# Reading the interface between an antibody Fv and a tetratricopeptide repeat protein

The starting design is an antibody Fv that sits against an actinomycete tetratricopeptide repeat-containing protein, mostly through its heavy chain. Every structure and binding effect described here is computed, not measured.

Target: MTETPEGPELRYDPHTLRETTTADAAPHVTRLQGEIRGADDETGELLARGDLVDLLRVTGALDEALDEANAAVDRAEIAGTAAQQHLARLRLARVQQWRGAFVESNPVYTELLAAASQFGPVVDAFTHQHAGENDFDQEHWDDAREHFARALAIRERLELDEAESSRTALRAVERRPREGS

Starting design: VH: DVQLQESGPSLVKPSQTLSLTCSVTGDFMQLLKWSWIRKFPGNRLEYMGYVGKLGFASYNPSLKSRISITRDTSKNQYYLDLNSVTTEDTATYYCANPGLAYWGQGTLVTVSA VL: DIVLTQSPATLSVTPGNSVSLSCRASQSVGNKLHWYQQKSHESPRLLIKAATNLISGIPSRFSGSGSGTDFTLSINSVETEDFGMYFCQQSESEPFTFGGGTKLEIK

Folding the sequences together gives this model.
């Protein structure tokens, strides 16, 4: 193949703390829709739905991402475990965050943070990382810092690749002044 | 915990496609990047590439267009396809996370007529 | 591609003695240099990440040092379980690359 690497990597922008990609999304949307239809069980279906939401969000199709996120939440409520419901709601809150809809995202993140440790350290770290990004978008620097530090501590202990995103996020917020009372 | 299991044929003929599967288990819905590494006879290791979130892949240029690393999210499985193999592709193949903290047990693939 | 050169290729040591293994990069990798151990019939095991950070569960007799292009893995008071292959790996620039390995064997 003479084109750019097959499926360029998602990149985490160190200034906006948002994922970016140069990939053409259309073949991946089609593939994920097929995986949703062909899933053998509810777990596979919900994983593929989550990936579809994330793909649409990352490529900027935020109205479509919102529609798919709501559908995934509805499906998880019908057929998902508590952990699957948590993750579907987390993706929905993240779409609302990217839309700047903080009236919608903030109360969801509050509920998700209260429950995050119930589903193991990987989900706990994921929940705190994205809650931190939600706070970062609102210039709530101290809250963001606390969430990123918690996500980083978990991810480093488990040697997860995602620790680098948490380091990047923590460095971004550390370039900001501490909030006064 | 993360558990990784490689599966596929142990013998492949020259000019054919080597196809392997990595099955990932455990509580890892958020661990969406996985890589393939191979170890040649003589202990040389090569990082072949990885596939990550949403199916995007990055490959070692030495493998050019011969390599494809893909995923099926609904099955939490990751695939290696290496086209047009020669005896020089005989190696033990491992799946691992990109940061190489978690490794499968490896599967020996022999390319022979 | 960044070439990692490990020396020596083979290191014979009597248990109880200390050793140092060298990894030299063809260009700077900052601190993005990692060390692995592989014993016969096992998968590689990460020992040290980012040049100096000992992985949880790895004995404290292992340590790493260096930055840029010159890196060292040190083992204080080698034990019989330490014999095997040791590899360095860089993650500064794609494609990620490994050194050719150092075999640590009983003298």
């Amino acid at each position: 193949m003479t084109e750019t690497p097959e499926g360029p990597e998602l990149r985490y922008d160190p200034h906006t703390l948002r994922e970016t990609t140069t990939a053409d999304a259309a073949p991946h949307v089609t593939r994920l829709q097929g995986e949703i239809r062909g899933a053998d069980d509810e777990t596979g279906e919900l994983l593929a739905r989550g990936d579809l939401v994330d793909l649409l969000r990352v490529t900027g199709a935020l109205d479509e991402a919102l529609d798919e996120a709501n559908a995934a939440v509805d499906r998880a409520e019908i057929a998902g475990t508590a952990a699957q419901q948590h993750l579907a709601r987390l993706r929905l809150a993240r779409v609302q965050q990217w839309r700047g809809a903080f009236v919608e995202s903030n109360p969801v993140y509050t509920e998700l943070l209260a429950a995050a440790s119930q589903f193991g350290p990987v989900v706990d770290a994921f929940t705190h990382q994205h809650a931190g990004e939600n706070d970062f978008d609102q210039e709530h620097w101290d809250d963001a810092r606390e969430h990123f530090a918690r996500a980083l501590a978990i991810r480093e202990r488990l040697e997860l690749d995602e620790a680098e995103s948490s380091r990047t996020a923590l460095r971004a917020v550390e370039r900001r002044p501490r909030e006064g009372s | 915990d993360v558990q990784l299991q490689e599966s596929g044929p142990s013998l492949v003929k020259p000019s054919q496609t080597l196809s392997l599967t990595c099955s990932v288990t455990g509580d890892f819905m958020q661990l969406l990047k996985w890589s393939w590494i191979r170890k040649f006879p003589g202990n040389r290791l090569e990082y072949m590439g990885y596939v990550g979130k949403l199916g995007f892949a990055s490959y070692n240029p030495s493998l050019k267009s011969r390599i494809s690393i893909t995923r099926d999210t609904s099955k939490n499985q990751y695939y290696l396809d290496l086209n047009s193999v020669t005896t020089e592709d005989t190696a033990t193949y491992y799946c691992a996370n990109p940061g190489l903290a978690y490794w499968g047990q490896g599967t020996l693939v022999t390319v022979s007529a | 591609d960044i070439v990692l050169t490990q020396s020596p290729a083979t290191l014979s040591v009597t248990p109880g003695n200390s050793v140092s293994l060298s990894c030299r990069a063809s260009q700077s990798v900052g601190n993005k240099l990692h060390w692995y151990q592989q014993k016969s019939h096992e998968s590689p095991r990460l020992l040290i990440k980012a040049a100096t950070n000992l992985i949880s569960g790895i004995p404290s007799r292992f340590s790493g040092s260096g930055s840029g292009t010159d890196f060292t893995l040190s083992i204080n008071s080698v034990e019989t379980e330490d014999f095997g292959m040791y590899f360095c790996q860089q993650s500064e620039s794609e494609p990620f690359t490994f050194g050719g390995g150092t075999k640590l064997e009983i003298k």

Numbering runs sequentially along each chain rather than following an antibody scheme. Heavy-chain CDR-H1 lies against hydrophobic helical residues, including target Leu47, Leu87 and Val122. CDR-H2 reaches target Leu10, His28 and Asp54, while CDR-H3 and the light chain meet the loop around target Glu159. Each mutant is compared with the template, the best design so far.

## 1. Light-chain Ile55→Tyr

This CDR-L2 isoleucine rests against target Glu159. What does an aromatic ring do here?

Predicted binding is reduced. Tyrosine touches the same glutamate and finds no new partner, while heavy-chain contacts with target Asp51 and Leu55 disappear. The extra bulk may disturb the fit.

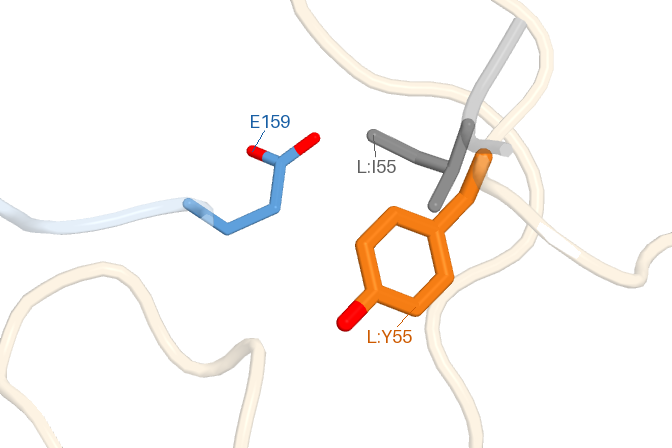
Light-chain Ile55→Tyr beside target Glu159, with the old side chain gray, the new one orange and target residues blue. The close-ups each come from a single predicted structure, whose polar contacts are dashed; the text follows the consensus of the predictions, so the two can differ.

## 2. Heavy-chain Leu31→Met + Gly99→Leu

Leu31 in CDR-H1 grazes target Glu162, and the Gly99 backbone in CDR-H3 hydrogen-bonds to target Asp161. How do these two edits fare?

The pair is predicted to diminish binding. Met31 reaches target Val122 and Phe126, but Leu99 meets Asp161 without the hydrogen bond. Heavy-chain Asn97 also loses its bond to Asp161, and heavy-chain Arg71 its salt bridge to target Asp51. These polar losses may outweigh the added packing.

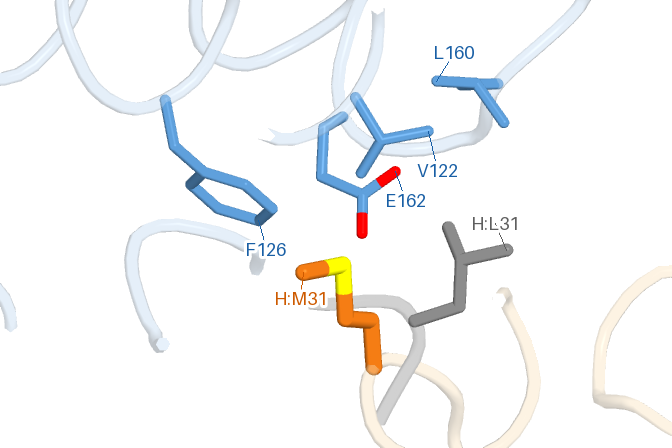
Heavy-chain Leu31→Met with target Val122, Phe126, Leu160 and Glu162.

## 3. Heavy-chain Phe56→Tyr

This CDR-H2 ring contacts target Glu9, Leu10, Ala23 and His28. Does adding a hydroxyl matter?

Predicted binding is improved, and this mutant becomes the template. Tyrosine exchanges Glu9 for target Leu55, and heavy-chain Tyr50 gains a hydrogen bond to the target Gly7 backbone. A slightly different seating of the ring may be responsible.

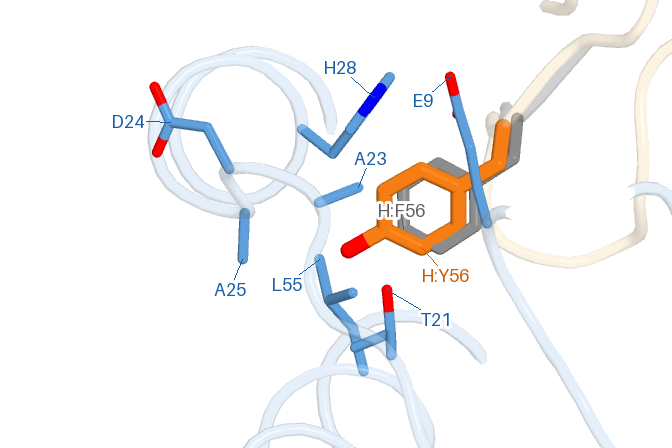
Heavy-chain Phe56→Tyr among target Glu9, Ala23, His28 and Leu55.

## 4. Light-chain Phe96→Leu

Phe96 in CDR-L3 has no lasting contact with the target. What follows from removing its ring?

The edit is predicted to be tolerated, and the template stays. Leucine makes no steady contact either, so the position probably contributes little directly.

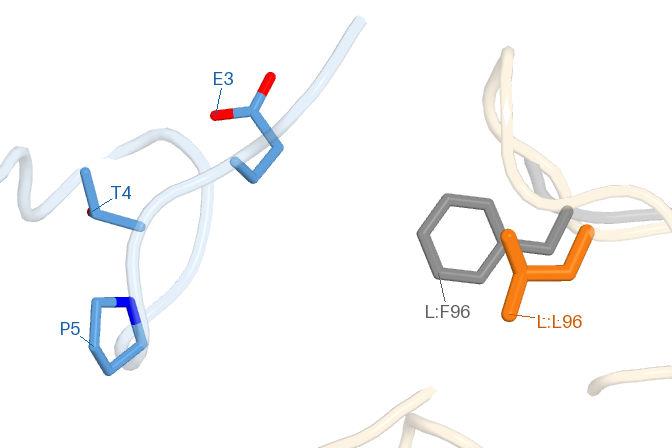
Light-chain Phe96→Leu with target Glu3, Thr4 and Pro5.

## 5. Heavy-chain Ser58→Asp

Ser58 in CDR-H2 only brushes target Pro8. How is a negative charge received?

Predicted binding is essentially unchanged, so the edit is not kept. Aspartate finds no partner and the pose shifts. New CDR-H2 contacts with target Gly7 and Pro8 may offset losses that include the salt bridge from heavy-chain Lys53 to target Asp54.

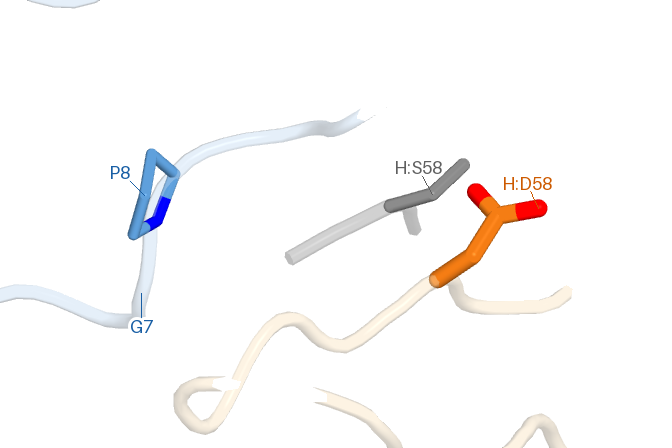
Heavy-chain Ser58→Asp near target Gly7 and Pro8.

## 6. Heavy-chain Tyr56→Asp

Tyr56 lies against target Leu10, Ala23, His28 and Leu55. What happens with a short acidic side chain?

The result is a predicted loss. Aspartate gives up all four contacts and touches target Gly7 and Pro8 instead. It is probably too small and polar for this largely nonpolar patch.

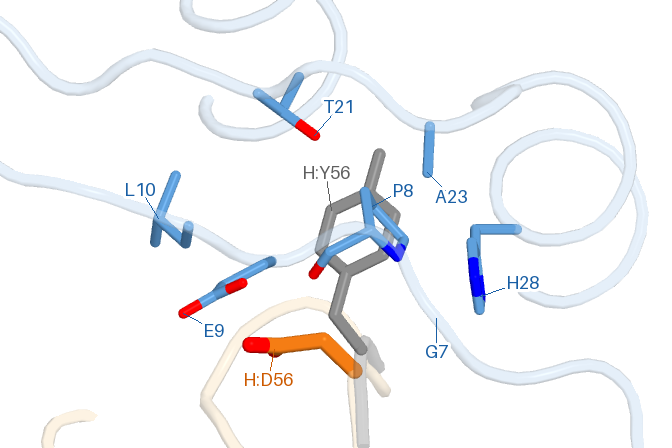
Heavy-chain Tyr56→Asp with target Gly7, Pro8, Leu10, Ala23 and His28.

## 7. Heavy-chain Tyr56→Leu

How does leucine compare with tyrosine on that same patch?

Predicted binding is weaker. The pose moves, leucine reaches only target Glu9 and Ala23, and the hydrogen bond from heavy-chain Tyr50 to target Gly7 is lost. Hydrophobicity alone seems insufficient, which points to the value of a broad aromatic ring.

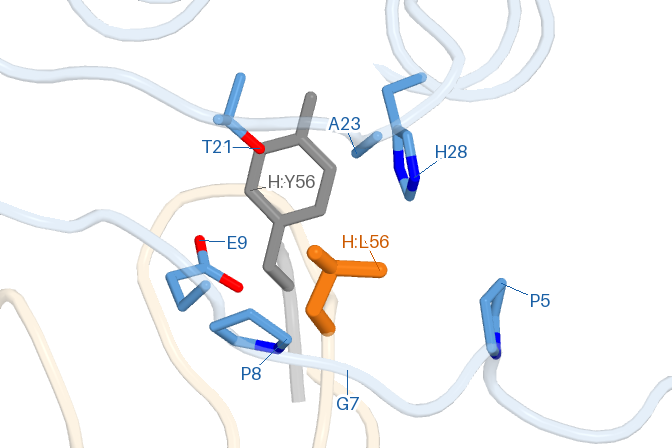
Heavy-chain Tyr56→Leu with target Gly7, Glu9, Ala23 and His28.

## 8. Heavy-chain Phe28→Met + Tyr102→Phe

Phe28 in CDR-H1 nestles against target Ala83, Leu87 and Val123. Tyr102 in CDR-H3 touches target Leu158 and hydrogen-bonds to its backbone. What is the effect of replacing both?

Together the edits are predicted to be severely damaging. Met28 retains only Val123, Phe102 loses steady contact, and the pose shifts. Both the ring and the hydroxyl may be anchors, but their contributions cannot be separated here.

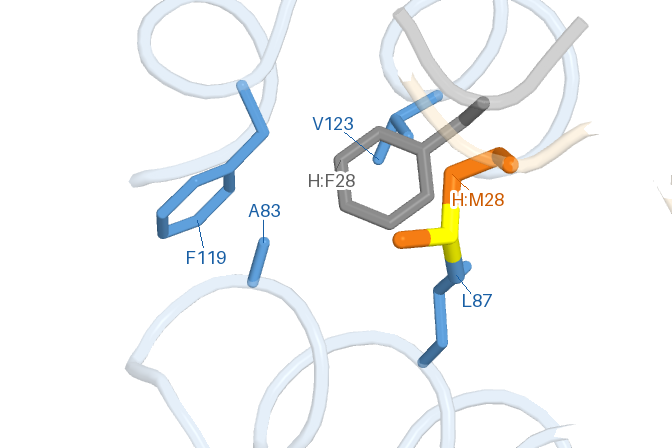
Heavy-chain Phe28→Met with target Ala83, Leu87, Phe119 and Val123.

## 9. Heavy-chain Gly55→Asn

Gly55 in CDR-H2 makes only faint contact with target His28 and Arg31. What does adding a side chain do?

It is predicted to boost binding, making this mutant the template. In a shifted pose, Asn55 forms a backbone-to-backbone hydrogen bond with target Gly7, while heavy-chain Tyr50 loses its own. Heavy-chain Leu54 reaches target Pro8, and heavy-chain Lys53 pairs with target Glu19. Since the bond to Gly7 uses backbone atoms, asparagine may act by reshaping the loop.

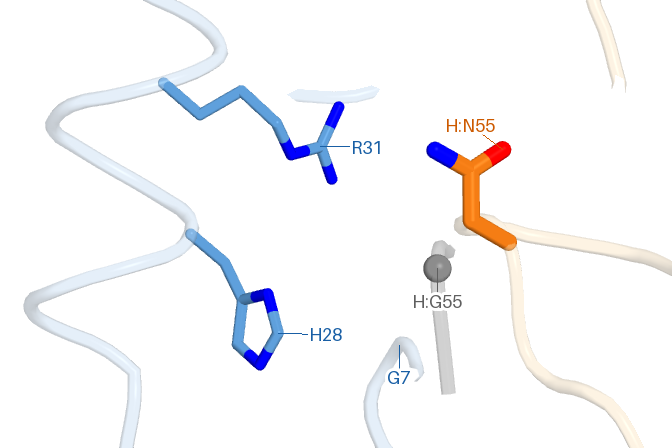
Heavy-chain Gly55→Asn with target Gly7, His28 and Arg31.

## 10. Heavy-chain Gly99→Ser

Gly99 hydrogen-bonds to target Asp161 through its backbone. How does a small polar side chain fare?

Predicted binding is about the same, and the template stands. Serine keeps that bond and adds another to Asp161. The extra bond may simply replace one that water could supply.

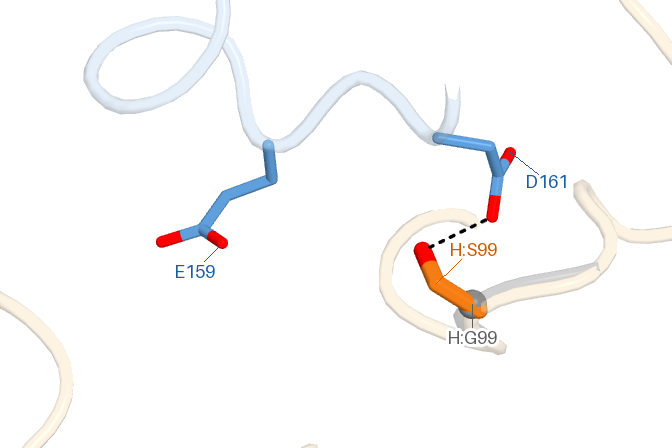
Heavy-chain Gly99→Ser beside target Glu159 and Asp161.

## 11. Heavy-chain Leu54→Thr

Leu54 in CDR-H2 fits among target Pro8, Leu10, Asp51 and Leu55. What comes of making it shorter and more polar?

Predicted binding is much weaker. Threonine hydrogen-bonds to the Pro8 backbone but no longer reaches Asp51 or Leu55, and heavy-chain Lys53 loses its salt bridge to target Glu19. Leucine's nonpolar reach seems to matter more than the new bond.

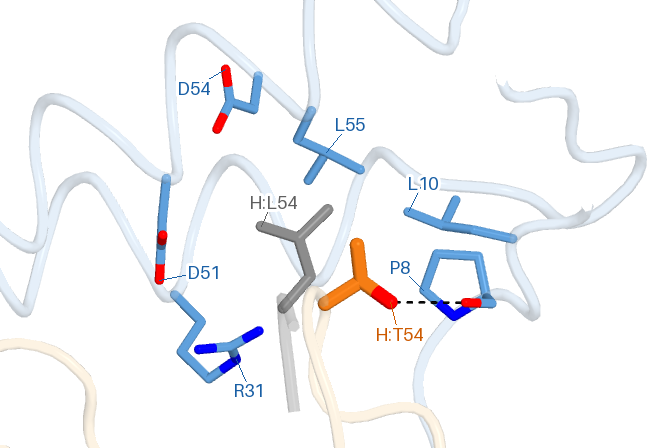
Heavy-chain Leu54→Thr among target Pro8, Leu10, Asp51 and Leu55.

## 12. Heavy-chain Leu32→Val + Tyr56→Ala

Leu32 in CDR-H1 skims target Val122, Leu160 and Glu162, while Tyr56 now lies along target Glu6 to Glu9. What if both shrink?

Predicted binding is reduced. Val32 settles against Leu160 and Glu162, but Ala56 touches only target Leu10. Losing the ring is a plausible cause, consistent with the earlier mutants there, though valine's effect is not isolated.

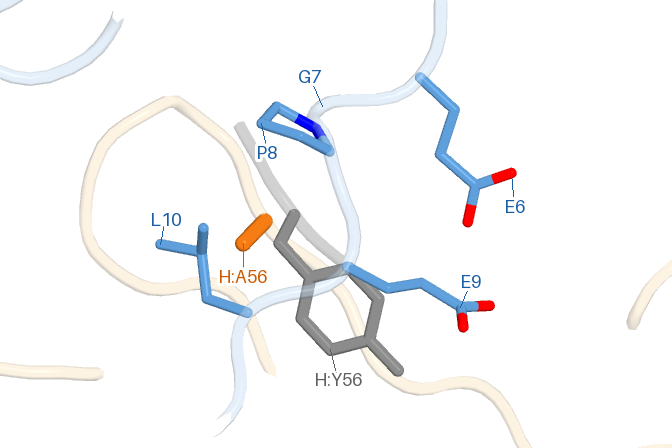
Heavy-chain Tyr56→Ala along target Glu6 to Leu10.

## 13. Heavy-chain Gln30→His + Pro98→Arg

Gln30 in CDR-H1 touches target Leu47, and Pro98 in CDR-H3 rests on target Asp161. How does this pair change things?

It brings a predicted gain and becomes the template. His30 keeps the Leu47 contact. Arg98 and heavy-chain Lys33 both form salt bridges with Asp161, replacing hydrogen bonds from heavy-chain Asn97 and Gly99. Charge pairing is a likely explanation, although neither edit is tested alone.

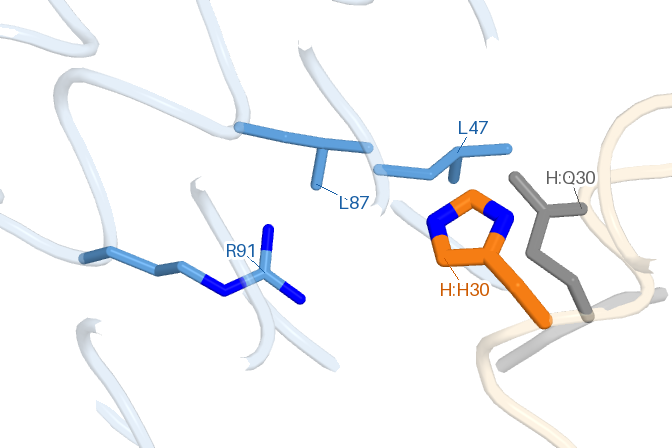
Heavy-chain Gln30→His with target Leu47, Leu87 and Arg91.

## 14. Heavy-chain Asp27→Ser

Asp27 in CDR-H1 is only just within reach of target Val122. Does its charge matter?

Predicted binding is effectively unchanged, and the edit is not carried forward. Serine has no steady target contact, suggesting that the position is peripheral.

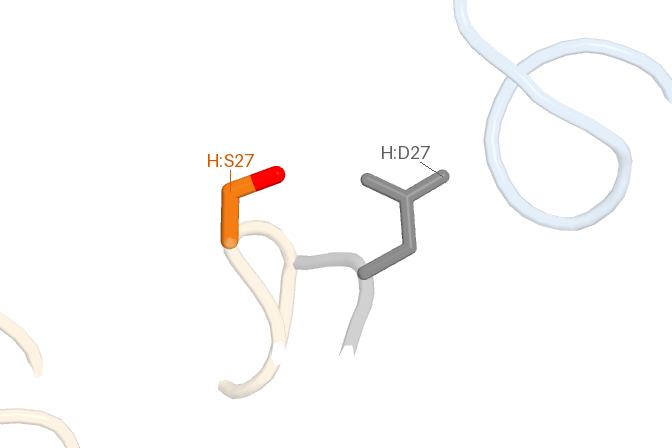
Heavy-chain Asp27→Ser, with the old binder laid onto the new pose and no target residue close enough to draw.

## 15. Heavy-chain Leu32→Phe + Ala101→Gly

Leu32 now contacts target Leu160, and Ala101 in CDR-H3 sits against target Glu159. What happens when one grows and the other shrinks?

The predicted loss is large. Phe32 adds target Val122, while Gly101 nearly loses Glu159. Crowding or a more flexible loop could contribute, but the contacts alone do not explain so great a drop.

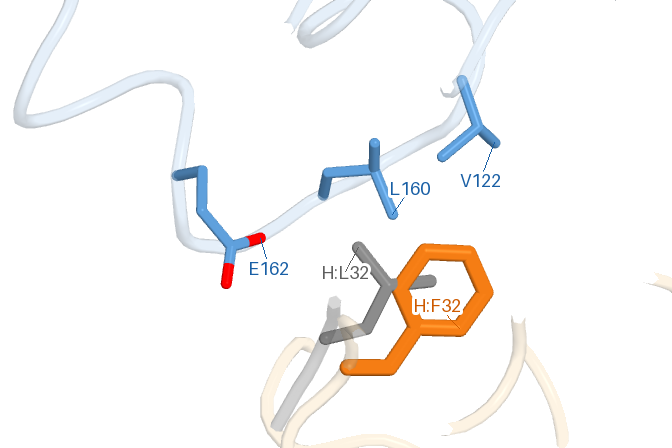
Heavy-chain Leu32→Phe with target Val122, Leu160 and Glu162.

## What this target wants from a binder

The best design is mutant 13, carrying heavy-chain Gln30→His + Gly55→Asn + Phe56→Tyr + Pro98→Arg. Its predicted binding is far stronger than the starting design's, and its interface is modelled with confidence.

Final design: VH: DVQLQESGPSLVKPSQTLSLTCSVTGDFMHLLKWSWIRKFPGNRLEYMGYVGKLNYASYNPSLKSRISITRDTSKNQYYLDLNSVTTEDTATYYCANRGLAYWGQGTLVTVSA VL: DIVLTQSPATLSVTPGNSVSLSCRASQSVGNKLHWYQQKSHESPRLLIKAATNLISGIPSRFSGSGSGTDFTLSINSVETEDFGMYFCQQSESEPFTFGGGTKLEIK

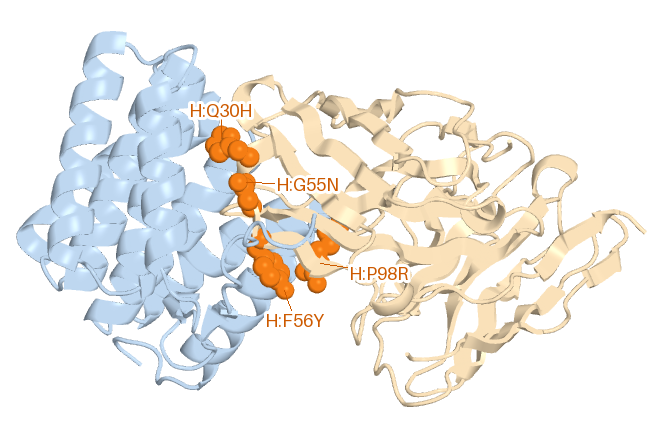
The final complex, with the target pale blue, the binder pale orange and side chains that differ from the start as orange spheres.

The predictions favor nonpolar packing at two sites: heavy-chain Leu54 against target Leu10 and Leu55, and probably heavy-chain Phe28 against target Leu87 and Val123. Heavy-chain Asn55 and an aromatic Tyr56 suit the target's N-terminal loop.

Acidic sites appear to favor positive partners. Heavy-chain Lys33 and Arg98 pair with target Asp161, heavy-chain Arg71 with target Asp51, and light-chain Lys49 with target Glu159. Heavy-chain Tyr102 adds a hydrogen bond to the target Leu158 backbone.

The predictions argue against shortening heavy-chain Leu54, removing the ring from heavy-chain Tyr56, or putting tyrosine at light-chain position 55. Paired edits also counsel caution over changing heavy-chain Phe28, Leu32, Ala101 or Tyr102, or adding a bulky side chain at heavy-chain position 99.